A tyrosine sits in a loop of our target, offering a binder an aromatic ring to lean on and both a hydroxyl and a backbone for hydrogen bonding. The target is an auto-transporter adhesin head GIN domain-containing protein from Bacteroidales, and we begin with a 65-residue minibinder.

Here is the target: MDRINELKNLMQTGHCAESISMLHNTNDNAKKLMETYFYYIKACTQKDFPKLEFLRTHFGKQVAPFGGYVDATGEQKAHRNNALVGDSNVTMRTEGYNIVKCWVRHNSKLEVTATENSHLHIDCFENTEVKICIEGNAKVFVNQYGQSKVEISGNTANASVKLFDCETYK

And here is the starting binder: DPDTQILDVTEEQLNILKREAGVPSSSRGSFILNGHRITYTPLEPNDEPEPLRPDYRLIIRPVRR

Backbone model:
């Protein structure tokens, strides 16, 4: 089955025509699947789409080089964009002047050491846990939804945590 | 140069760095952040857009050298 066509079909429910048009121009490869997912990440998260089992079956481990961490464990690269889904349990470092965004969903756990001059932006949802140690001049911004838990240590003056009284994006 | 970082960013990401440096988003030219000079150049606009395409190339060099 063409994974791009399956994703297009599922995204048609609850998505605008613009999202469908962009997906139409992708092919069935891991990089384009993840780029499409990140482009629509707010809608995907808001609508819980694709469902976790689709992500496990059709994204799987092949999307890790592109920031898709599906039930991943251990130390992983901090990409420009990172989605932690399912039962992921990941550690990362952010360095240099890199600007790193993470979306933490389902029951995933994330531990990050943010250092040097990096910027880390995290949106976390459902029953997730996020631990952040801040070193150097790193700046950290967290949007906390659902039942997620956030712990921040180190240079805590460089952190901003915003708690939303809702399960997901409005 | 081993002390130089090259980073491709969106306009939103460039504005994050400008805000931290205390520089207006409308400013032009390089700026200084955390002991580094950040120079940015627009990326070529004639490429077919990909989702999440960066808008600028940053060249980040320490000012202490």
């Amino acid at each position: 089955m063409d994974r791009i066509n399956e994703l297009k079909n599922l995204m048609q429910t609850g998505h605008c025509a613009e999202s469908i048009s962009m997906l139409h121009n992708t092919n069935d490869n891991a990089k384009k699947l993840m780029e499409t997912y990140f482009y629509y990440i707010k809608a995907c998260t808001q609508k819980d789409f694709p469902k976790l089992e689709f992500l496990r079956t059709h994204f799987g481990k092949q999307v890790a080089p592109f920031g898709g961490y599906v039930d991943a464990t251990g130390e992983q690269k901090a990409h420009r964009n990172n989605a932690l889904v399912g039962d992921s349990n990941v550690t990362m470092r952010t360095e240099g002047y890199n600007i790193v965004k993470c979306w933490v969903r389902h029951n995933s756990k994330l531990e990050v050491t943010a250092t040097e001059n990096s910027h880390l932006h995290i949106d976390c949802f459902e029953n997730t846990e996020v631990k952040i140690c801040i070193e150097g001049n790193a700046k950290v911004f967290v949007n906390q939804y659902g039942q997620s838990k956030v712990e921040i240590s180190g240079n805590t003056a460089n952190a901003s945590v915003k708690l939303f009284d809702c399960e997901t994006y409005k | 140069d081993p002390d130089t970082q090259i980073l491709d960013v969106t306009e939103e990401q460039l504005n994050i760095l400008k805000r931290e440096a205390g520089v207006p988003s409308s400013s032009r030219g390089s700026f200084i952040l955390n002991g580094h000079r950040i120079t940015y150049t627009p990326l070529e606009p004639n490429d077919e857009p990909e989702p999440l395409r960066p808008d600028y190339r940053l060249i980040i060099r320490p000012v202490r050298r």

That tyrosine is the target's Tyr97. The binder's strands gather around it, the binder's helix lies against target Ile99 and His119, and a binder loop reaches target Phe38 and Tyr39. Every structure and binding effect here comes from a prediction model, so take them as informed guesses rather than measurements.

Each variant makes one change to the binder and is compared with the parent sequence, the best design up to that point.

## Glu20Leu

We start in the binder's helix with Glu20Leu, and predicted binding is sharply reduced. The glutamate hydrogen-bonds to target His119 and rests against Lys139. Leucine offers neither a hydrogen-bond acceptor nor a charge to complement the lysine, which may be why the model cannot place this variant confidently.

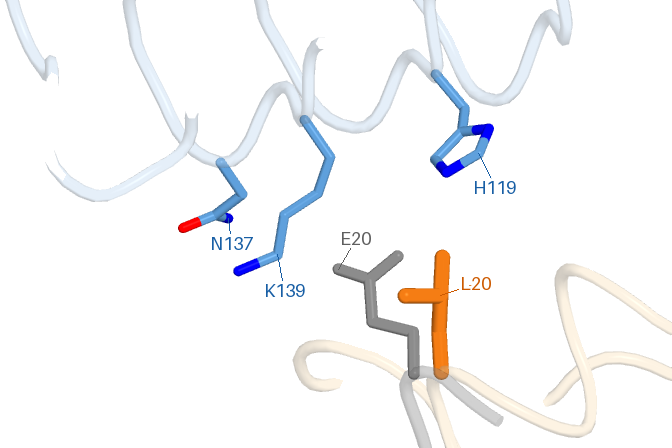
Glu20Leu beside target His119, Asn137 and Lys139, with the old side chain gray, the new one orange and target residues blue. The close-ups each come from a single predicted structure, whose polar contacts are dashed; the text counts only contacts that most of the models share.

## Leu7Phe

Leu7Phe, on the first strand, ranks far worse. Leucine nestles against target Tyr97 and Asn98, whereas the variant has no reliable docked structure. Both side chains are hydrophobic, so I suspect shape: a broad, rigid ring may not fit here.

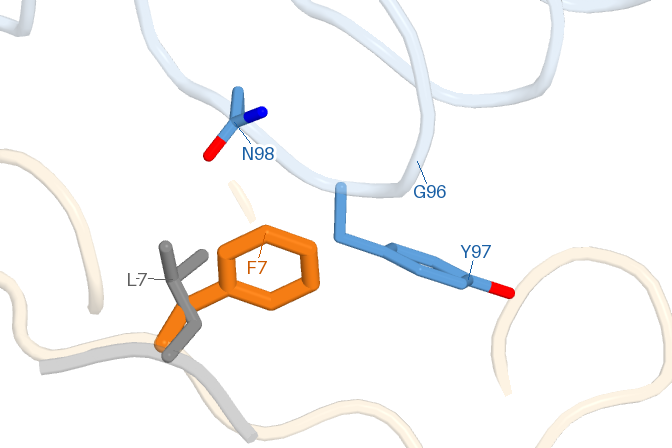
Leu7Phe with target Gly96, Tyr97 and Asn98.

## Asp8Asn

Next door, Asp8Asn leaves predicted binding essentially unchanged. Aspartate only grazes target Arg80, and asparagine does the same. The negative charge apparently contributes little at such a glancing contact.

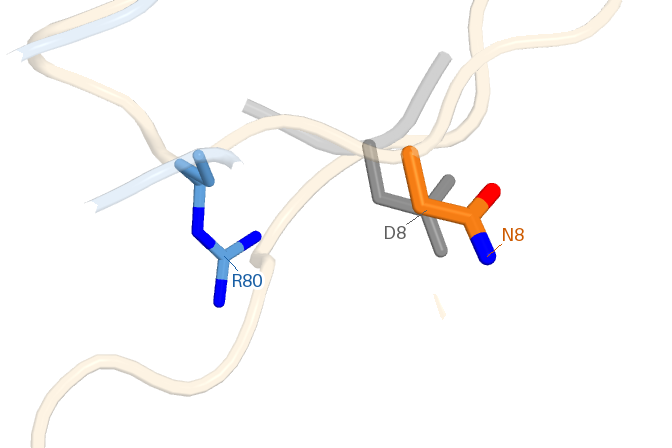
Asp8Asn near target Arg80.

## Pro51Tyr

Out in the binder's long loop, Pro51Tyr ranks about level with the parent sequence. Tyrosine leans on target Tyr39 as proline does, while the binder's Leu52 loses touch with target Phe38. The larger ring seems to bring no net benefit, and we keep proline.

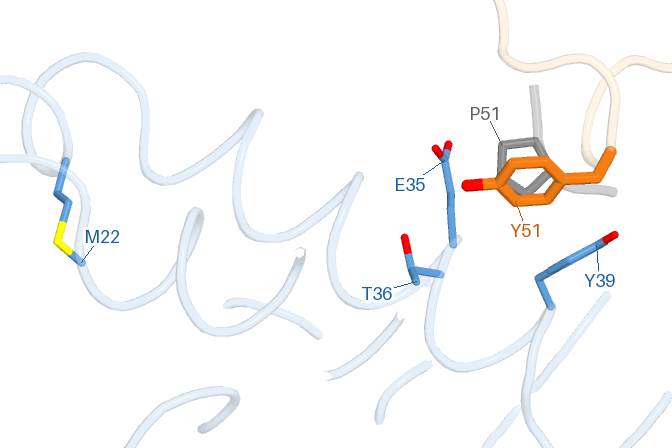
Pro51Tyr with target Met22, Glu35, Thr36 and Tyr39.

## Glu12Gly

With Glu12Gly, the model finds binding about as likely as before. This helical glutamate just brushes target Lys101, and glycine makes no lasting contact. In this parent sequence, there appears to be little to lose.

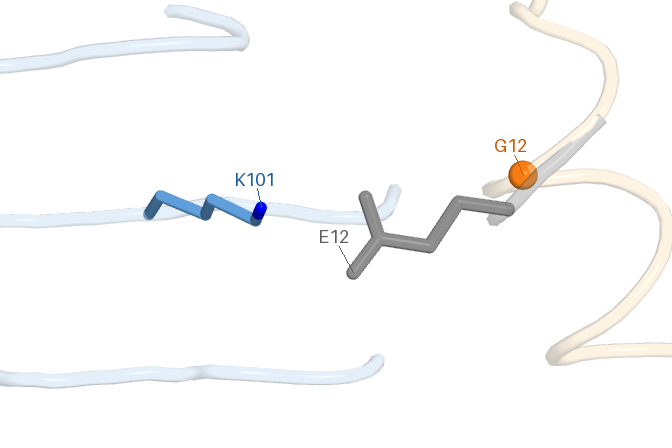
Glu12Gly near target Lys101.

## Asn34Phe

Asn34Phe is expected to be a much weaker binder. From a loop between two strands, the asparagine hydrogen-bonds to target Asn117 and sits against both Asn117 and Asn137. Phenylalanine yields no trustworthy pose, plausibly because its ring cannot supply the hydrogen bonding these polar neighbors invite.

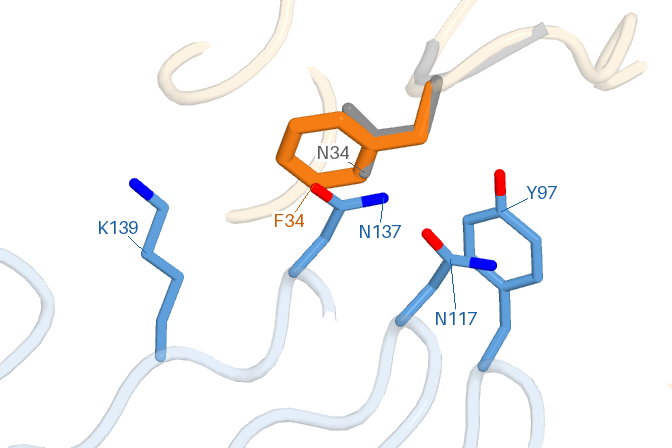
Asn34Phe, with the variant laid onto the earlier design's pose, among target Tyr97, Asn117, Asn137 and Lys139.

## Asp8Glu

Back on the first strand, Asp8Glu makes no real difference to predicted binding. Glutamate keeps the charge and adds reach, yet still only skims target Arg80. Together with the asparagine result, this suggests a tolerant position at the edge of the interface.

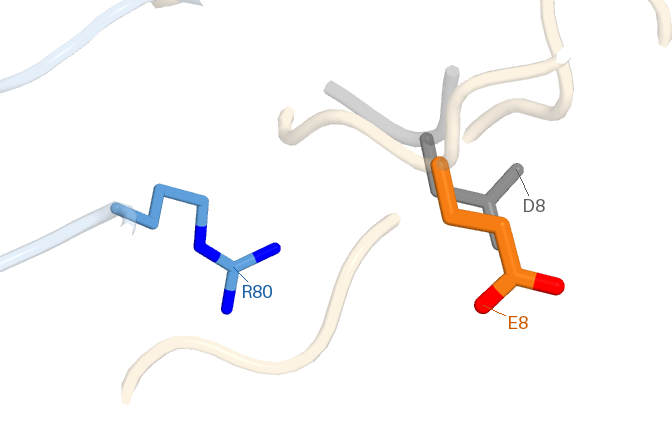
Asp8Glu near target Arg80.

## Asn34Asp

Asn34Asp is far less likely to bind, by the model. Aspartate is nearly the same size as asparagine, yet the snug contact with target Asn117 and Asn137 gives way to an uncertain placement. So bulk alone cannot explain both substitutions here. Both remove the amide, and my inference is that this site wants a small, neutral group that can donate a hydrogen bond.

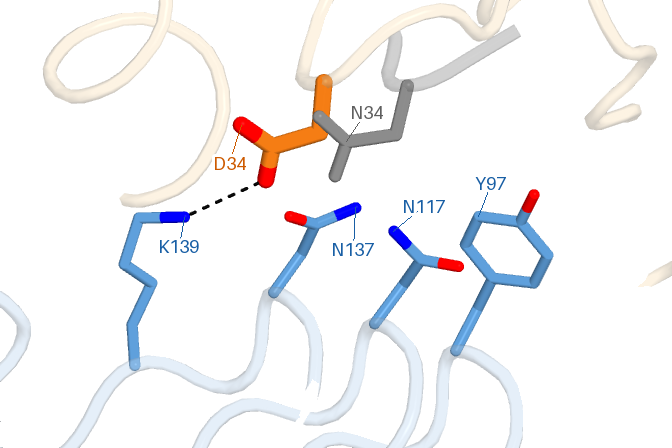
Asn34Asp among target Tyr97, Asn117, Asn137 and Lys139.

## Ile38Glu

On the third strand, Ile38Glu greatly reduces predicted binding. Isoleucine provides a nonpolar surface for target Tyr97, and with glutamate the model settles on no convincing complex. Pressing a carboxylate against that ring would probably cost it water without offering a compensating partner.

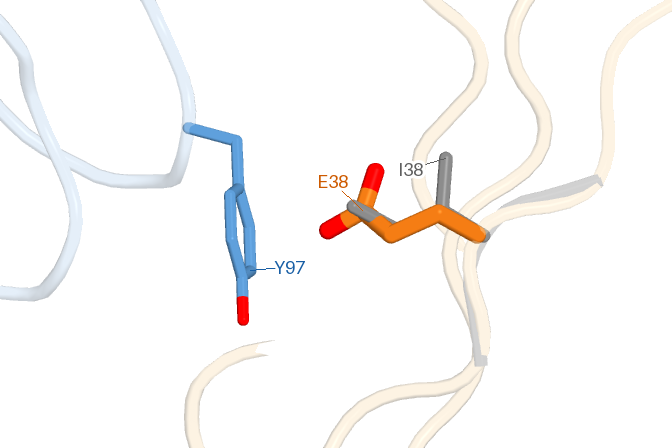
Ile38Glu beside target Tyr97, with the variant laid onto the earlier design's pose.

## Val9Pro

Val9Pro ranks worse than the parent sequence. Valine has only a marginal contact with target Arg80, and proline has no steady one, a loss that hardly explains the result. Proline lacks a backbone NH and restricts the chain, so it may disturb the binder's first strand.

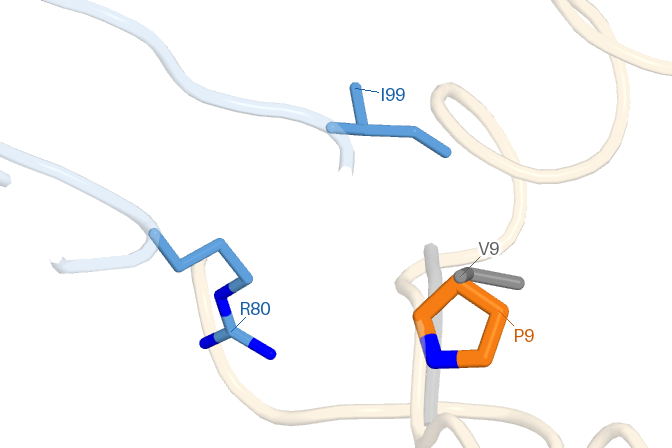
Val9Pro near target Arg80 and Ile99.

## Gln13Tyr

Returning to the helix, Gln13Tyr gives what we expect to be a far weaker binder. Glutamine lies against target Ile99, while the tyrosine variant cannot be docked with confidence. A ring might seem a good partner for isoleucine, but there may be too little room.

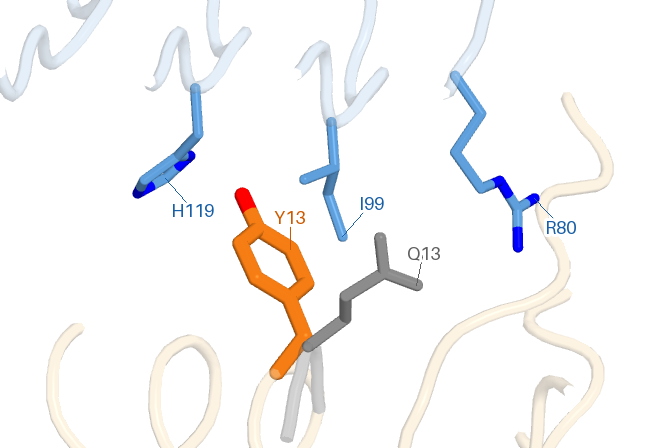
Gln13Tyr with target Arg80, Ile99 and His119.

## Gln13Gly

At the same position, Gln13Gly greatly improves predicted binding. Where glutamine presses on target Ile99, glycine scarcely reaches it, so less contact ranks better. Read alongside tyrosine, this suggests crowding: removing the side chain may let the helix seat more comfortably, even though glycine usually destabilizes helices. We carry Gly13 forward in the new parent sequence.

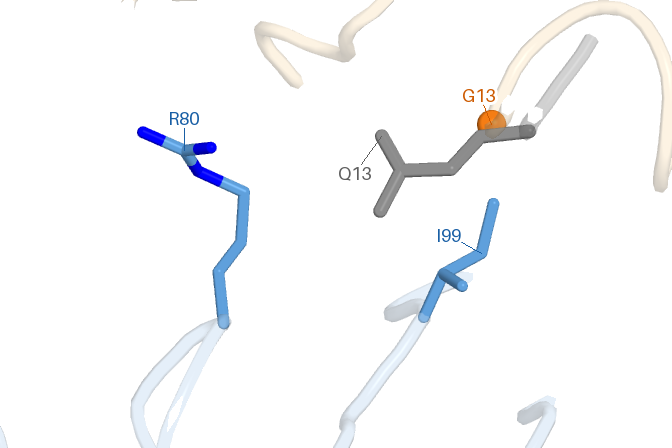
Gln13Gly near target Arg80 and Ile99.

## Gln5Arg

On this new background, Gln5Arg reduces predicted binding. The first-strand glutamine rests on target Gly96 and hydrogen-bonds to the backbone of Tyr97, and arginine holds neither contact. Arginine can donate hydrogen bonds too, but its length and charge seem poorly matched to this spot.

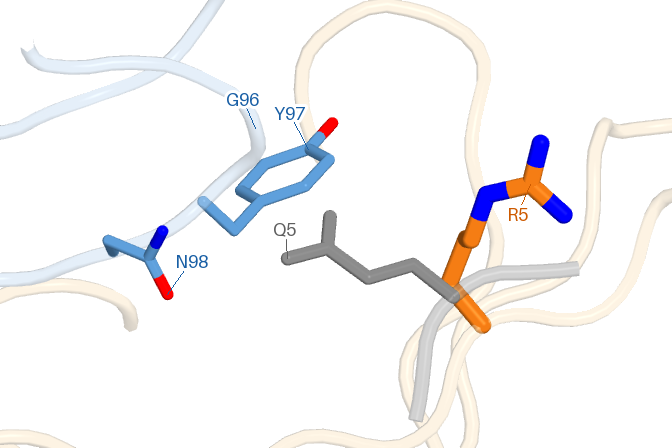
Gln5Arg with target Gly96, Tyr97 and Asn98.

## Arg65Gln

At the binder's C-terminus, Arg65Gln ranks much the same as the parent sequence. Neither residue makes a persistent contact with the target, which presumably explains why dropping the charge matters so little.

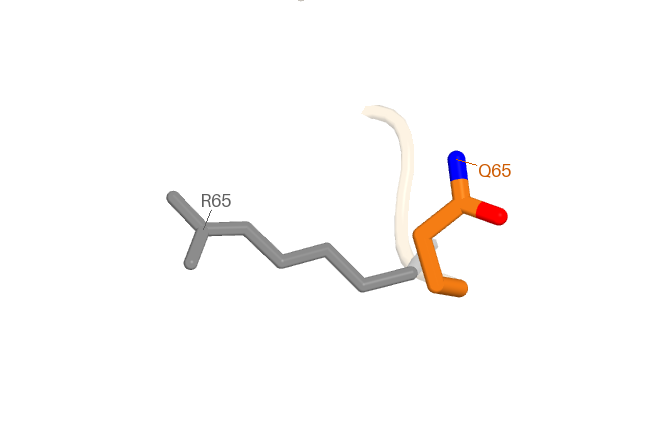
Arg65Gln, with no target residue close enough to draw.

## Ser27Arg

Predicted binding also holds steady with Ser27Arg. This loop serine has no regular partner on the target, and the longer, charged arginine finds none either. The parent sequence stays as it is.

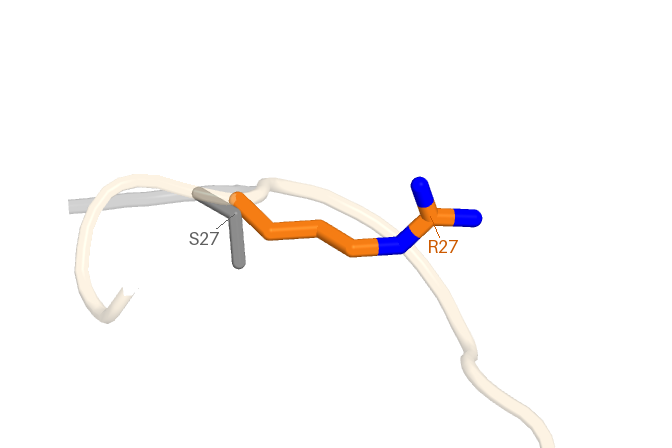
Ser27Arg, with no target residue near enough to show.

## Pro51Gly

Pro51Gly is more likely to bind, by the model. Glycine gives up proline's contact with target Tyr39, but the binder's Leu52 now settles against that tyrosine, and its Glu48 gains contact with target Glu35. Tyrosine at position 51 keeps the old contact and brings no gain, so the benefit may come from a more flexible loop that lets its neighbors move in. Gly51 joins Gly13 in the parent sequence.

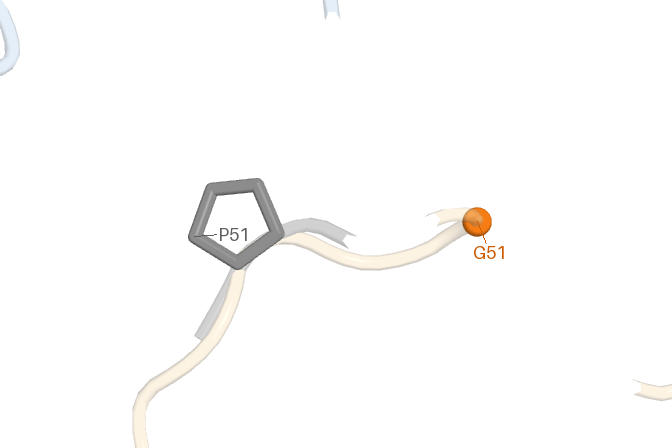
Pro51Gly, with the old binder laid onto the new pose and no target residue close enough to draw.

## Leu17Met

In the helix, Leu17Met ranks far worse. Leucine sits against target Ile99, and methionine keeps that contact while extending to Tyr97. Meanwhile, the binder's Gln5 loses its hydrogen bond to the Tyr97 backbone. The longer side chain may nudge the interface out of alignment, so an added contact need not be a gain.

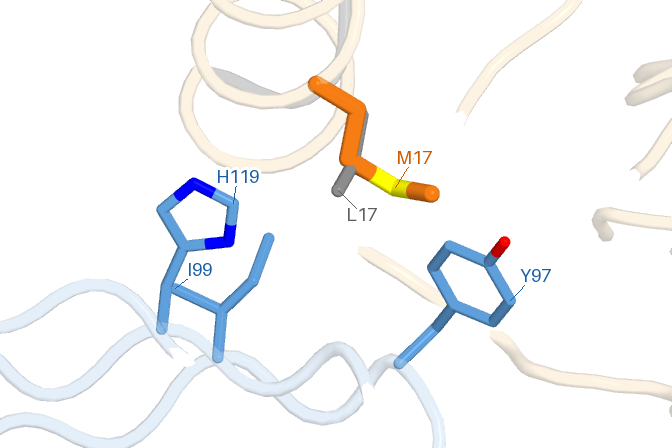
Leu17Met with target Tyr97, Ile99 and His119.

## Leu52Phe

With Leu52Phe, predicted binding falls steeply. Leucine tucks against target Glu35, Phe38 and Tyr39. Phenylalanine keeps the aromatic partners, leaves Glu35, reaches Asn81 and makes a backbone hydrogen bond to Arg80. These contacts alone do not explain so large a drop, though the ring may pull the loop into a less favorable position.

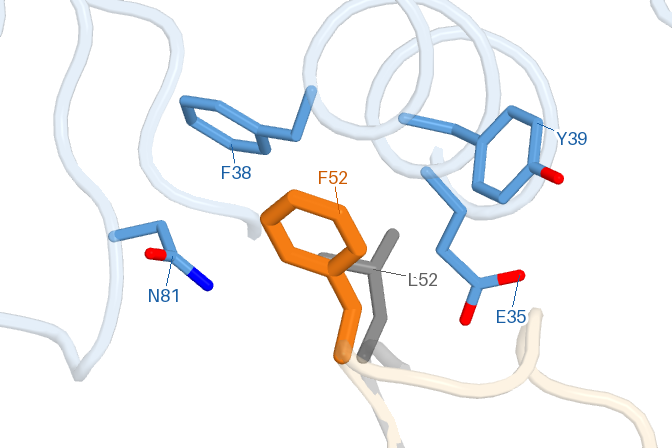
Leu52Phe with target Glu35, Phe38, Tyr39 and Asn81.

## What this target asks of a binder

The best design carries Gln13Gly and Pro51Gly, ranks far better than the start, and has a confidently predicted interface.

Its sequence is: DPDTQILDVTEEGLNILKREAGVPSSSRGSFILNGHRITYTPLEPNDEPEGLRPDYRLIIRPVRR

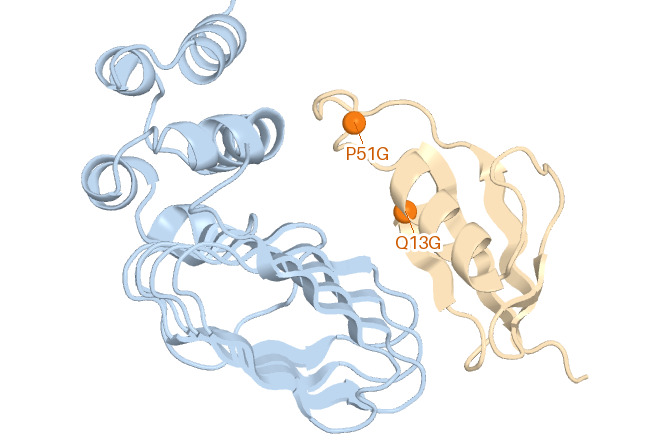
The whole final complex, with the target pale blue, the binder pale orange and the positions that differ from the start as orange spheres.

The predictions favor a close fit around target Tyr97. The binder's Leu7, Leu33, Ile38 and Ile60 supply aliphatic surfaces, while Gln5, His36 and the Leu33 backbone supply hydrogen bonds. Of these, we test only positions 5, 7 and 38, and each prefers its original residue.

Nearby, the model favors binder Asn34's neutral amide against target Asn117 and Asn137, and binder Glu20's carboxylate by target His119 and Lys139, where it forms a salt bridge in the final complex. It prefers leucine at binder position 17, against target Ile99, and at 52, against target Phe38 and Tyr39. Further salt bridges link binder Glu12, Asp47 and Glu48 to target Lys101, Lys32 and Arg80, respectively, though no variant tests them in this final setting.

Binder positions 8, 27 and 65 appear forgiving. The predictions argue against aromatic rings at 7, 13, 34 and 52, methionine at 17, proline at 9, arginine at 5 and negative charge at 34 or 38. What they favor is keeping the well-matched polar and aliphatic contacts, with glycine at 13 and 51, where room and flexibility seem to be worth more than a side chain.